Substitutions in an antibody Fv modelled against a YokE-like PH domain

The target is a YokE-like PH domain-containing protein from Bacillaceae.

Target sequence: MLYRHSYYCVTRSIHNGQQLYQEEECYLILSEDKITTDRNVFDLKHVFDMSYKDTVGLYGFLYLHTNKGVFSYNVKHAPDELIQIFHSLK

Starting Fv, numbered sequentially along each chain: VH: QVQLVQSGAEVKKPGASVKVSCKASGYTSGIQLLHWVRQAPGQGLEWMGRILIEEGTAKYAPRLQDRVTMTRDTSTSTVYMELSSLRSEDTAVYYCARGQILKPEHEYWGQGTTVTVSS VL: DVVMTQSPLSLPVTLGQPASISCKSSQSLVYPSGHYKLNWFQQRPGQSPRRLIYELSKRSSGVPDRFSGSGSGTDFTLKISRVEAEDVGVYYCMQRLRGISTFGQGTRLEIK

The predicted pose of the binder on its target:
């Protein structure tokens, strides 16, 4: 493990006619050969880039650009160090 | 300040192997990449590969990948580059260069190691 | 392999005048994020190389602000705003694409 960054899985449910938002802290883990999340294991050679979009809301968005498309992750903190380490490996 | 001290000059016969060391002195922390770069007499720079010191994993230039191995010993803060099946065209000065990934503005170079391959 | 082609290969310059060195890659170096892994190195006579510029345009620690890097796609430039006597040496660009680095052939800067 070279680096770990928190992201948030947000689920929406309806109870008694009202929306409930539940947030679970998850981790994106970077090693030299892979990126591991709660739902995916990416071979690093198939991840072409990593980028971040800041927002005015609670979450910014971390993007993985892969051979199977773009994967998006909700983050509360800018993943600057994660992206810097990723680019040093690529 | 980090200083990189390389092993001394070597004279080898064709077909032999050479192992060059690069030792860091001073404090080193964080995730570190160490590159090996060589320069034949009167020629430009050639990147040979790099080792990710924390994981001990390396990537090599495709031209050299069958003959080069990079390793590290974290207890002595030393990185090694071994080149096998030496040829006269491997005569060069071999440099190591090291940087911390999260402080990329700092990069340190060794003094160079002359390797002469004589027929 | 990505081929890096420098021009000129020899650059005589009058002290105090600007200098410009070009580096051209055989394929685009831009990542989807807009990031570039393009570096510039200096080797003074009889010395180890040192890095001047990393990530296209950022100066390494201790590098004077008269050195600047720029470019995009396949075309990159190192500029020295006012050449000093200590700037004599050979300058190399280097790229990293898909984890593999290659240097340009070098540009020898000399004082007229």
């Amino acid at each position: 493990m070279l680096y770990r960054h928190s992201y948030y899985c947000v689920t929406r449910s309806i109870h008694n006619g009202q929306q409930l938002y539940q947030e679970e802290e998850c981790y994106l883990i970077l090693s030299e050969d892979k990126i591991t999340t709660d739902r995916n294991v990416f071979d690093l050679k198939h991840v072409f880039d990593m980028s971040y979009k800041d927002t005015v809301g609670l979450y910014g968005f971390l993007y993985l650009h892969t051979n199977k498309g773009v994967f998006s992750y909700n983050v509360k903190h800018a993943p600057d160090e994660l992206i810097q380490i990723f680019h040093s490996l690529k | 300040q980090v200083q990189l001290v390389q092993s001394g000059a070597e004279v080898k016969k064709p077909g032999a192997s050479v192992k060059v060391s690069c030792k860091a002195s001073g404090y080193t922390s964080g995730i570190q990449l160490l590159h090996w770069v060589r320069q034949a007499p009167g020629q430009g720079l050639e990147w040979m590969g790099r080792i990710l010191i924390e994981e001990g994993t390396a990537k090599y230039a495709p031209r050299l990948q069958d003959r080069v191995t990079m390793t590290r010993d974290t207890s002595t803060s030393t990185v090694y580059m071994e080149l096998s099946s030496l040829r006269s065209e491997d005569t060069a000065v071999y440099y190591c260069a090291r940087g911390q990934i999260l402080k990329p503005e700092h990069e340190y170079w060794g003094q160079g190691t002359t390797v002469t391959v004589s027929s | 392999d990505v081929v890096m082609t420098q021009s000129p290969l020899s650059l005589p310059v009058t002290l105090g005048q600007p200098a410009s060195i070009s580096c051209k890659s055989s394929q685009s170096l831009v990542y989807p994020s807009g990031h570039y892994k393009l570096n510039w190195f200096q080797q003074r006579p009889g010395q180890s190389p040192r890095r001047l510029i990393y990530e296209l345009s950022k100066r390494s620690s201790g590098v004077p602000d008269r050195f600047s890097g720029s470019g995009s796609g396949t075309d990159f430039t190192l500029k020295i705003s006012r050449v000093e006597a200590e700037d004599v040496g050979v300058y190399y660009c280097m790229q990293r694409l898909r984890g593999i680095s290659t240097f340009g052939q070098g540009t020898r800067l000399e004082i007229k």

All structures and outcomes described here are computed predictions, plausible but not verified by measurement.

(1) The first step combines heavy Ile31Phe and heavy Leu102Asn. In the starting design, the isoleucine lies against target Leu2 and Ile85, and the leucine against Glu81, Gln84 and Ile85 of a target helix. The variant ranks worse, and the start remains the baseline. Neither new residue can be placed reliably. An oversized ring or the loss of a nonpolar contact could be responsible, but the two cannot be separated.

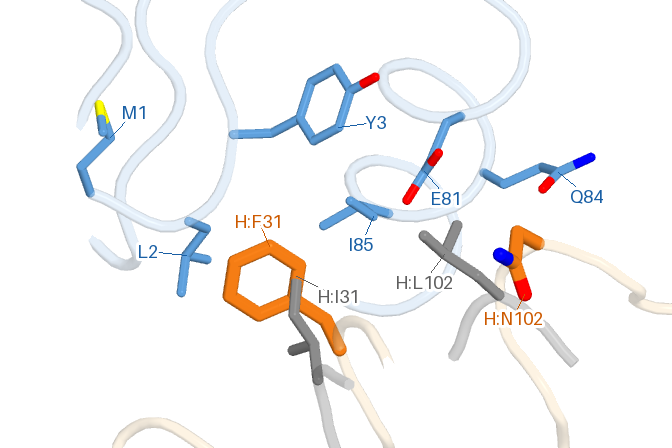
Heavy Ile31Phe and Leu102Asn near target Leu2, Glu81, Gln84 and Ile85, with old side chains in gray, new ones in orange and target residues in blue. Each close-up shows one of several predicted models, with close polar atoms joined by dashes; the discussion ignores those that don't recur across predictions.

(2) Heavy Ile31Leu replaces the side chain touching target Leu2 and Ile85 with its isomer. This design ranks better and becomes the baseline. Leucine keeps both contacts, and elsewhere light Lys37 gains a hydrogen bond to the backbone of target Lys90. Moving the branch one carbon outward may give a better fit to this hydrophobic patch.

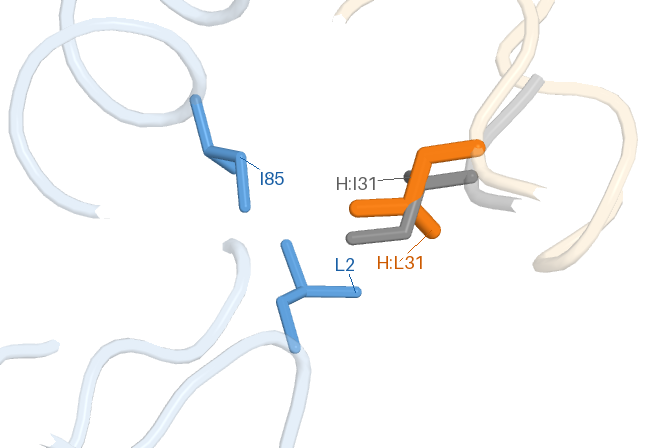
Heavy Ile31Leu beside target Leu2 and Ile85.

(3) Heavy Arg50Lys alters the salt-bridge partner of target Glu32, while heavy Leu102Asp alters the contact with target Glu81, Gln84 and Ile85. The pair ranks far worse and is dropped. The modelled arrangement is uncertain. Aspartate would bring a negative charge near target Glu81, and lysine has less reach than arginine, so either or both may contribute.

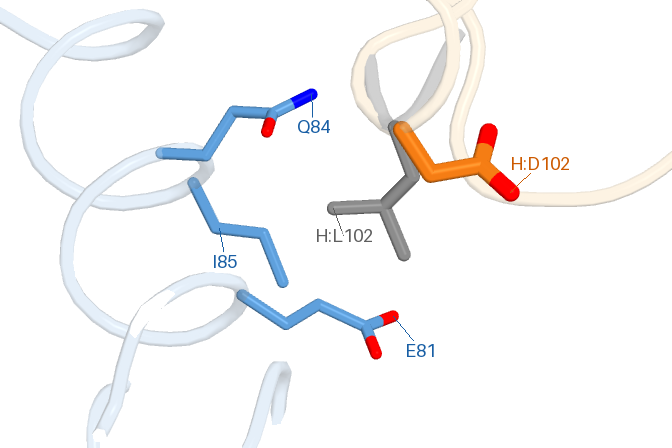
Heavy Leu102Asp beside target Glu81, Gln84 and Ile85.

(4) Heavy Ile101Leu changes a CDR-H3 residue resting against target Ile85 and Ser88. It ranks worse, so isoleucine stays. Leucine touches the same residues, and a like-charge approach between heavy Glu55 and target Glu32 even disappears. The contacts do not explain the result, but an exchange that helps at heavy position 31 evidently need not help elsewhere.

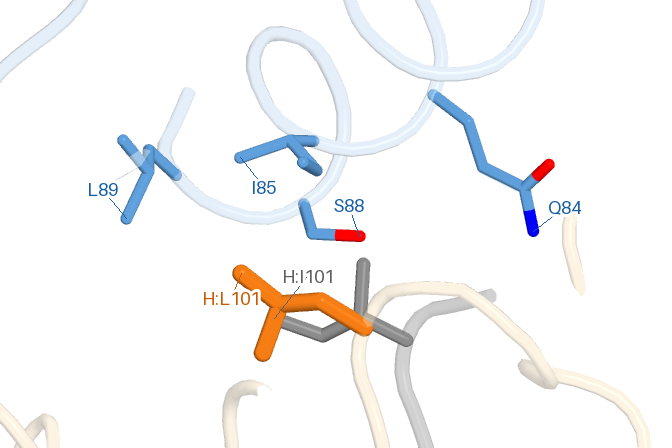
Heavy Ile101Leu with target Gln84, Ile85, Ser88 and Leu89.

(5) Light Pro32Ile and light His35Val are made together in CDR-L1, where the proline meets target Asp49 and His65 and the histidine meets target His87. The result ranks worse, and neither is kept. Those contacts persist, and the backbone of light Ile32 adds a hydrogen bond to target Asp49, but light Lys37 loses its bond to the target Lys90 backbone. The cost cannot be assigned to either substitution alone.

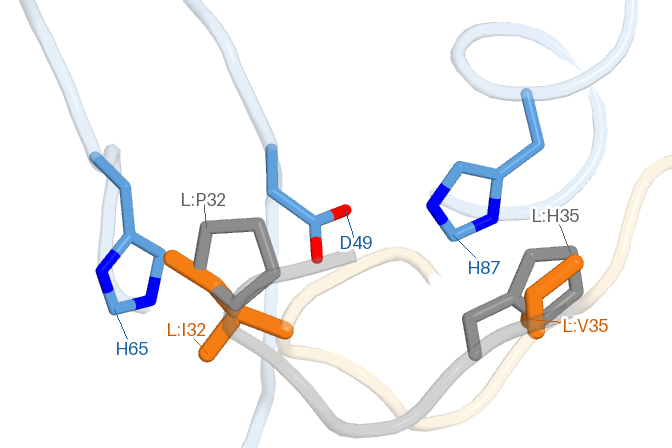
Light Pro32Ile and His35Val with target Asp49, His65 and His87.

(6) Heavy Leu52His puts a polar ring in place of a leucine that contacts target Leu2 and Glu32. Ranking worse than the baseline, it is set aside. No dependable geometry emerges for the histidine, although the nonpolar side chain of target Leu2 plausibly prefers an aliphatic neighbour.

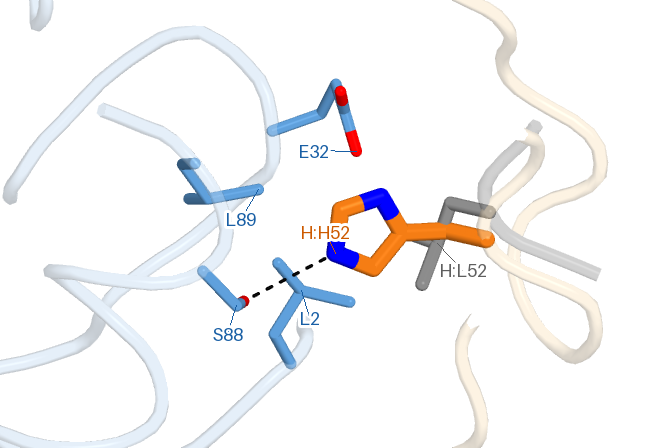
Heavy Leu52His near target Leu2, Glu32, Ser88 and Leu89.

(7) Heavy Leu31Tyr enlarges the residue that spans target Leu2 and Ile85. The design ranks worse, and leucine is retained. Tyrosine hydrogen-bonds to the backbone of target Met1 and still touches Leu2, but loses Ile85. A compact aliphatic side chain probably covers both hydrophobic residues better than a ring, which would also fit the phenylalanine variant in step 1.

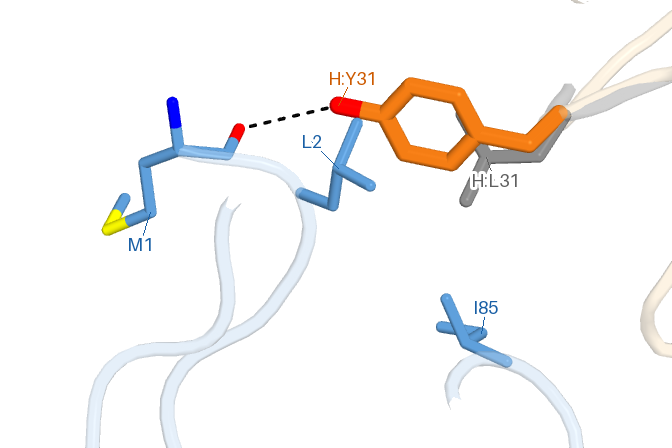
Heavy Leu31Tyr with target Met1, Leu2 and Ile85.

(8) This step pairs light His35Tyr, at the contact with target His87, with light Arg98Asp, where the arginine only grazes target Lys90. The combination ranks better, and both enter the baseline. Tyrosine maintains the contact with target His87, while aspartate forms a salt bridge with Lys90. Replacing a like charge with an opposite one is an attractive explanation, though the larger ring may also contribute.

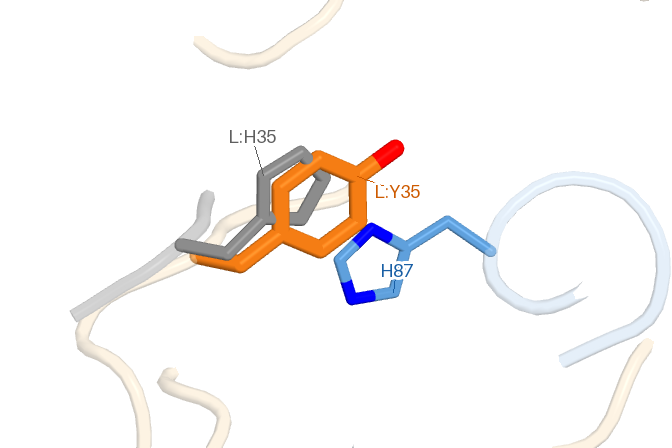
Light His35Tyr beside target His87.

(9) Light Tyr35Thr exchanges the ring lying against target His87 for a short, branched side chain. It ranks worse and is not carried forward. Threonine scarcely reaches that histidine, and light Lys37 loses a hydrogen bond to its backbone. New bonds from light Arg96 to the backbone of target His87 and Lys90 do not compensate, suggesting that a broad contact with His87 matters.

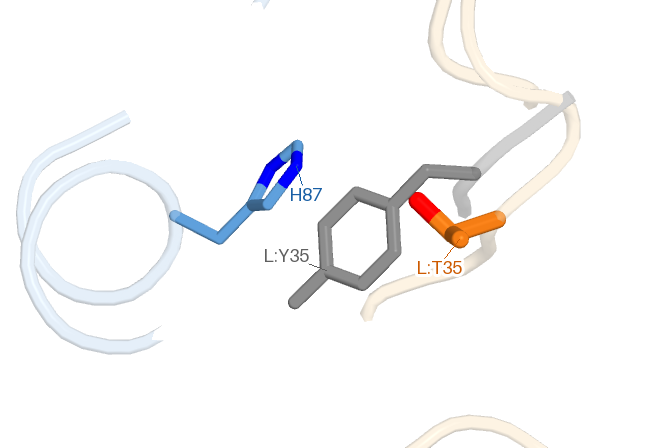
Light Tyr35Thr beside target His87.

(10) Light Pro32His replaces the proline adjoining target Asp49 and His65. The ranking is essentially unchanged, and the baseline keeps proline. Histidine preserves both contacts and adds a hydrogen bond from its backbone to target Asp49. Light Lys37 and Arg96 gain bonds to target His87, while light Tyr31 loses one to the target Lys90 backbone, so gains and losses may roughly cancel.

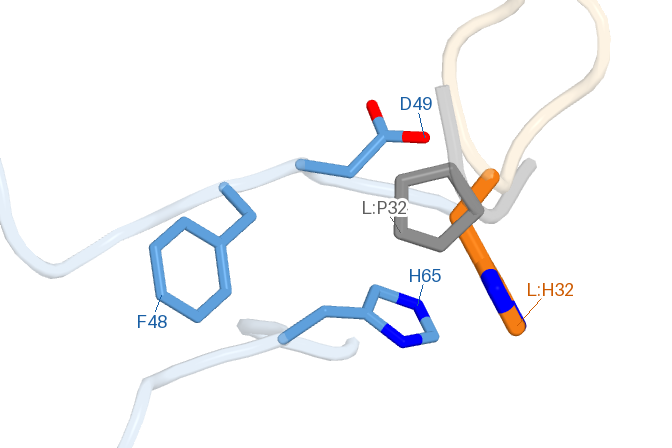
Light Pro32His with target Phe48, Asp49 and His65.

(11) Heavy Leu52Tyr and heavy Leu102Asn replace two leucines, the first touching target Leu2 and the second target Glu81, Gln84 and Ile85. Together they rank far worse, and both leucines stay. The new contacts cannot be read with confidence. Every variant with a polar residue at heavy position 102 has fared poorly, but always alongside another substitution, so the need for leucine there remains an inference.

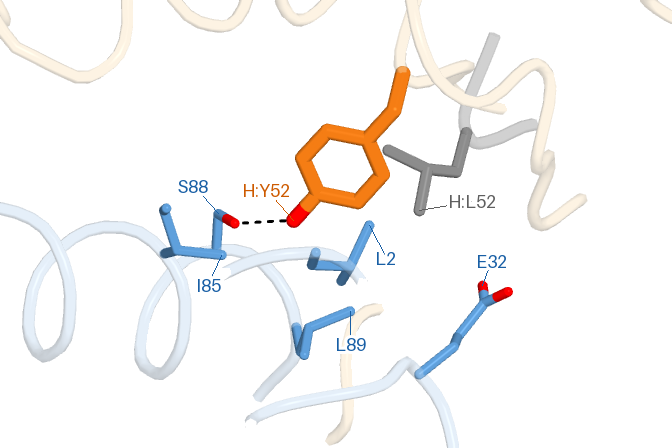
Heavy Leu52Tyr near target Leu2, Glu32, Ile85, Ser88 and Leu89.

(12) Light Arg96Asn shortens and neutralises a CDR-L3 residue that now has only marginal contact with target Ser88 and Lys90. The variant ranks better and takes over as the baseline. Asparagine itself just brushes target Lys90, but light Asp98 gains a backbone-to-backbone hydrogen bond with that lysine. Heavy Lys59 also bonds to the backbone of target Leu89, and heavy Glu55 comes against target Glu32. Removing a bulky cation may let the target's C-terminal lysine settle more closely.

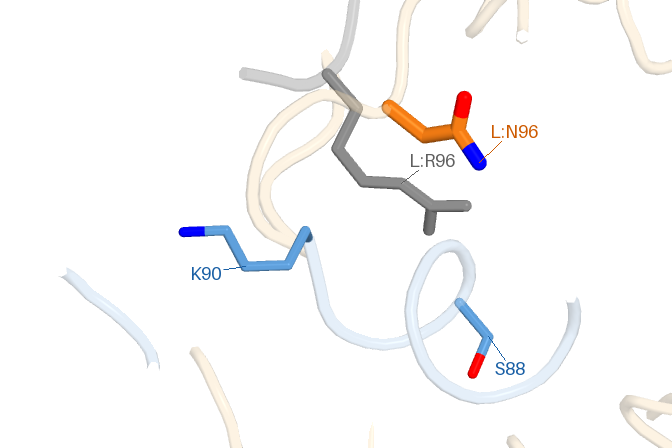
Light Arg96Asn with target Ser88 and Lys90.

(13) Light Asp98Thr changes the residue that sits against target Lys90 and shares a backbone hydrogen bond with it. The design ranks worse, leaving aspartate in place. Threonine makes only faint contact, and the backbone bond passes to light Gly99. Since this substitution is made alone, it strengthens the inference that a negative charge suits the neighbourhood of the lysine.

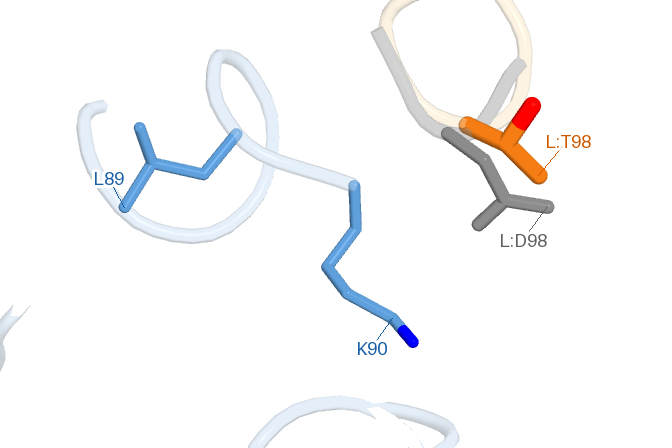
Light Asp98Thr with target Leu89 and Lys90.

(14) Light Pro32Glu introduces an acid where proline rests against target Asp49. It ranks worse and is discarded. The glutamate's backbone hydrogen-bonds to that aspartate, but the packing contact is gone. This loss, perhaps with repulsion between the carboxylates, probably outweighs the bond.

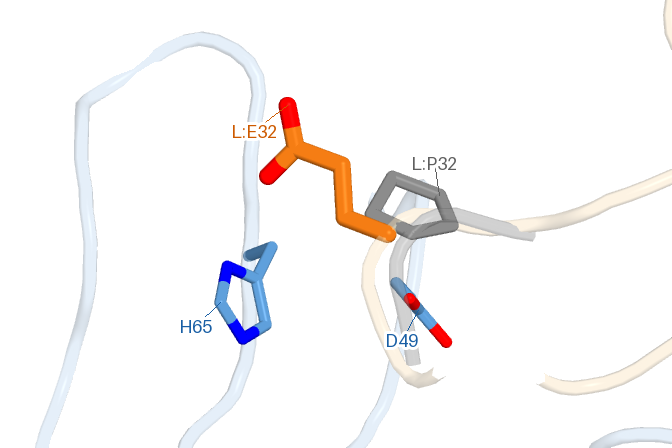
Light Pro32Glu near target Asp49 and His65.

(15) Heavy Leu33Phe enlarges a CDR-H1 side chain that hardly reaches target Ser88. The substitution ranks better and joins the baseline. Phenylalanine packs against the serine, and heavy Arg50 gains a hydrogen bond to its backbone. Heavy Lys59 and light Lys37 lose their bonds to the backbone of target Leu89 and Lys90, respectively, so filling the space beside the helix appears to be worth more than those bonds.

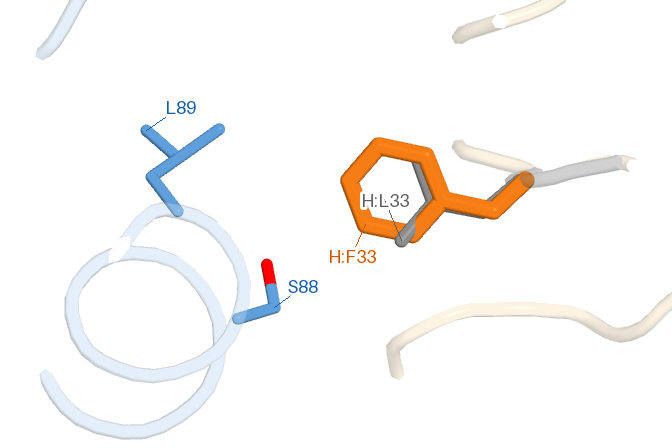
Heavy Leu33Phe beside target Ser88 and Leu89.

(16) Light Pro32Ser places a small hydroxyl side chain at proline's contact with target Asp49. The variant ranks worse, so proline remains. Serine forms a hydrogen bond with the aspartate but no longer packs against it. Of the single substitutions here, only histidine keeps that packing and only histidine holds its rank, which suggests that close contact counts for more than an added hydrogen bond.

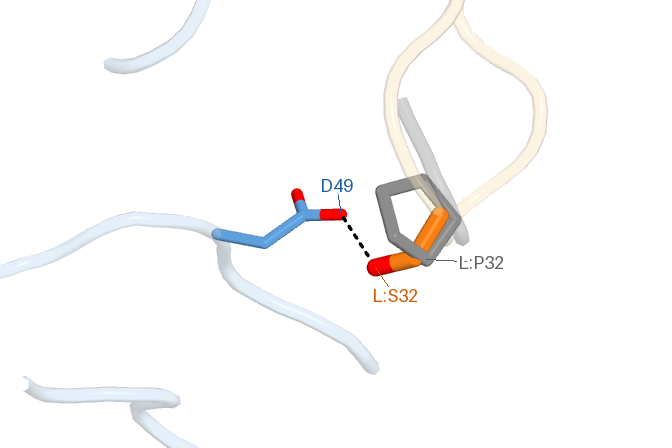
Light Pro32Ser beside target Asp49.

(17) Heavy Phe33Ser exchanges the ring against target Ser88 for a small polar group. It ranks far worse, and phenylalanine is kept. The new serine has no consistent contact with the target, and heavy Arg50 trades its bond to the target Ser88 backbone for a salt bridge with Glu32. Heavy Glu55 also draws away from target Glu32. These seemingly favourable charge changes apparently cannot offset the space left by the ring.

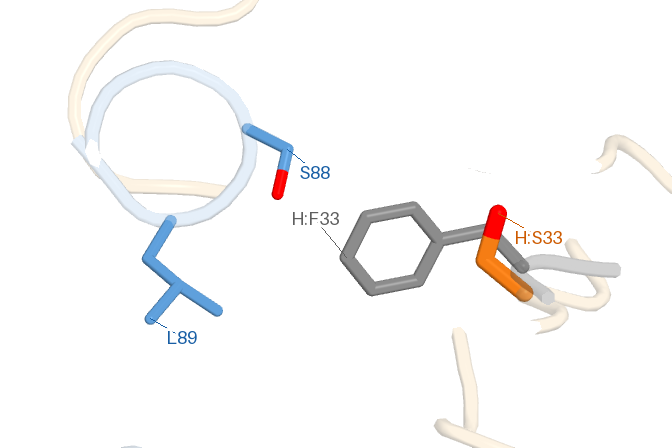
Heavy Phe33Ser beside target Ser88 and Leu89.

(18) Light Gly34Ala adds a methyl group at a CDR-L1 position with no persistent target contact. The result ranks worse, and the baseline stands. Alanine makes no lasting contact either, yet light Tyr31 loses its contact with target Asp49 and shifts its hydrogen bond from the backbone of target Lys90 to that of Phe48. Heavy Arg50 loses its bond to target Ser88. Glycine may permit a loop conformation that positions its neighbours.

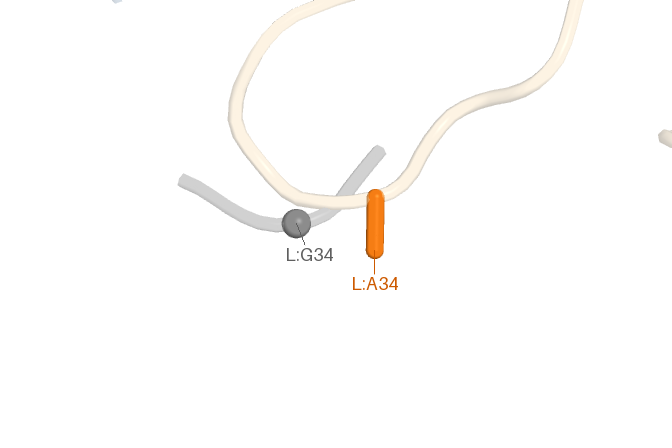
Light Gly34Ala, with no target residue close enough to be drawn.

The best design overall carries heavy Ile31Leu and Leu33Phe together with light His35Tyr, Arg96Asn and Arg98Asp. It ranks far better than the start, and its interface is predicted with confidence.

Final sequence: VH: QVQLVQSGAEVKKPGASVKVSCKASGYTSGLQFLHWVRQAPGQGLEWMGRILIEEGTAKYAPRLQDRVTMTRDTSTSTVYMELSSLRSEDTAVYYCARGQILKPEHEYWGQGTTVTVSS VL: DVVMTQSPLSLPVTLGQPASISCKSSQSLVYPSGYYKLNWFQQRPGQSPRRLIYELSKRSSGVPDRFSGSGSGTDFTLKISRVEAEDVGVYYCMQNLDGISTFGQGTRLEIK

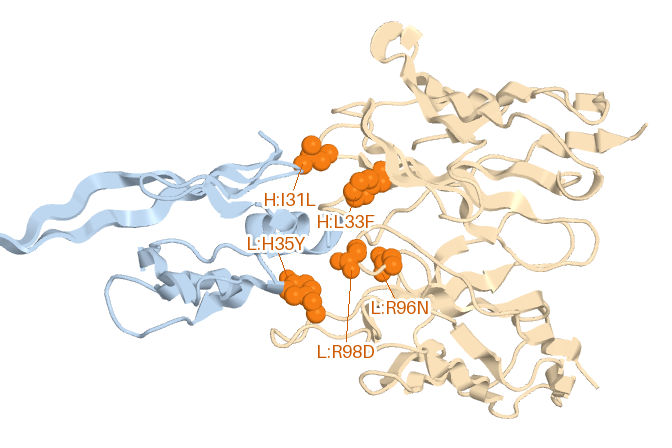
The final complex, with the target in pale blue, the binder in pale orange and the side chains that differ from the start as orange spheres.

On the heavy chain, the predictions favour closely fitted nonpolar side chains over target Leu2 and the helix from Glu81 to Ser88. Heavy Leu31 spans target Leu2 and Ile85, heavy Leu52 also covers Leu2, and heavy Ile101 and Leu102 lie along the helix. Shape matters, since leucine and isoleucine are not interchangeable, and heavy position 33 does best with an aromatic ring that reaches target Ser88. Hydrogen bonds from heavy Arg50 to the target Ser88 backbone and from heavy Thr57 to target Glu32 accompany this packing.

On the light chain, the predictions favour tyrosine at position 35 against target His87, and proline or histidine at position 32 against target Asp49, which light Tyr31 and Ser33 also engage. Near target Lys90 they prefer an acid at light position 98 and a smaller, neutral residue in place of arginine at 96. They disfavour shrinking heavy Phe33 or light Tyr35, putting rings at heavy positions 31 or 52, adding a side chain at light Gly34 and, less certainly, making heavy position 102 polar. Across these models, a new hydrogen bond seldom repays the loss of a well-packed contact.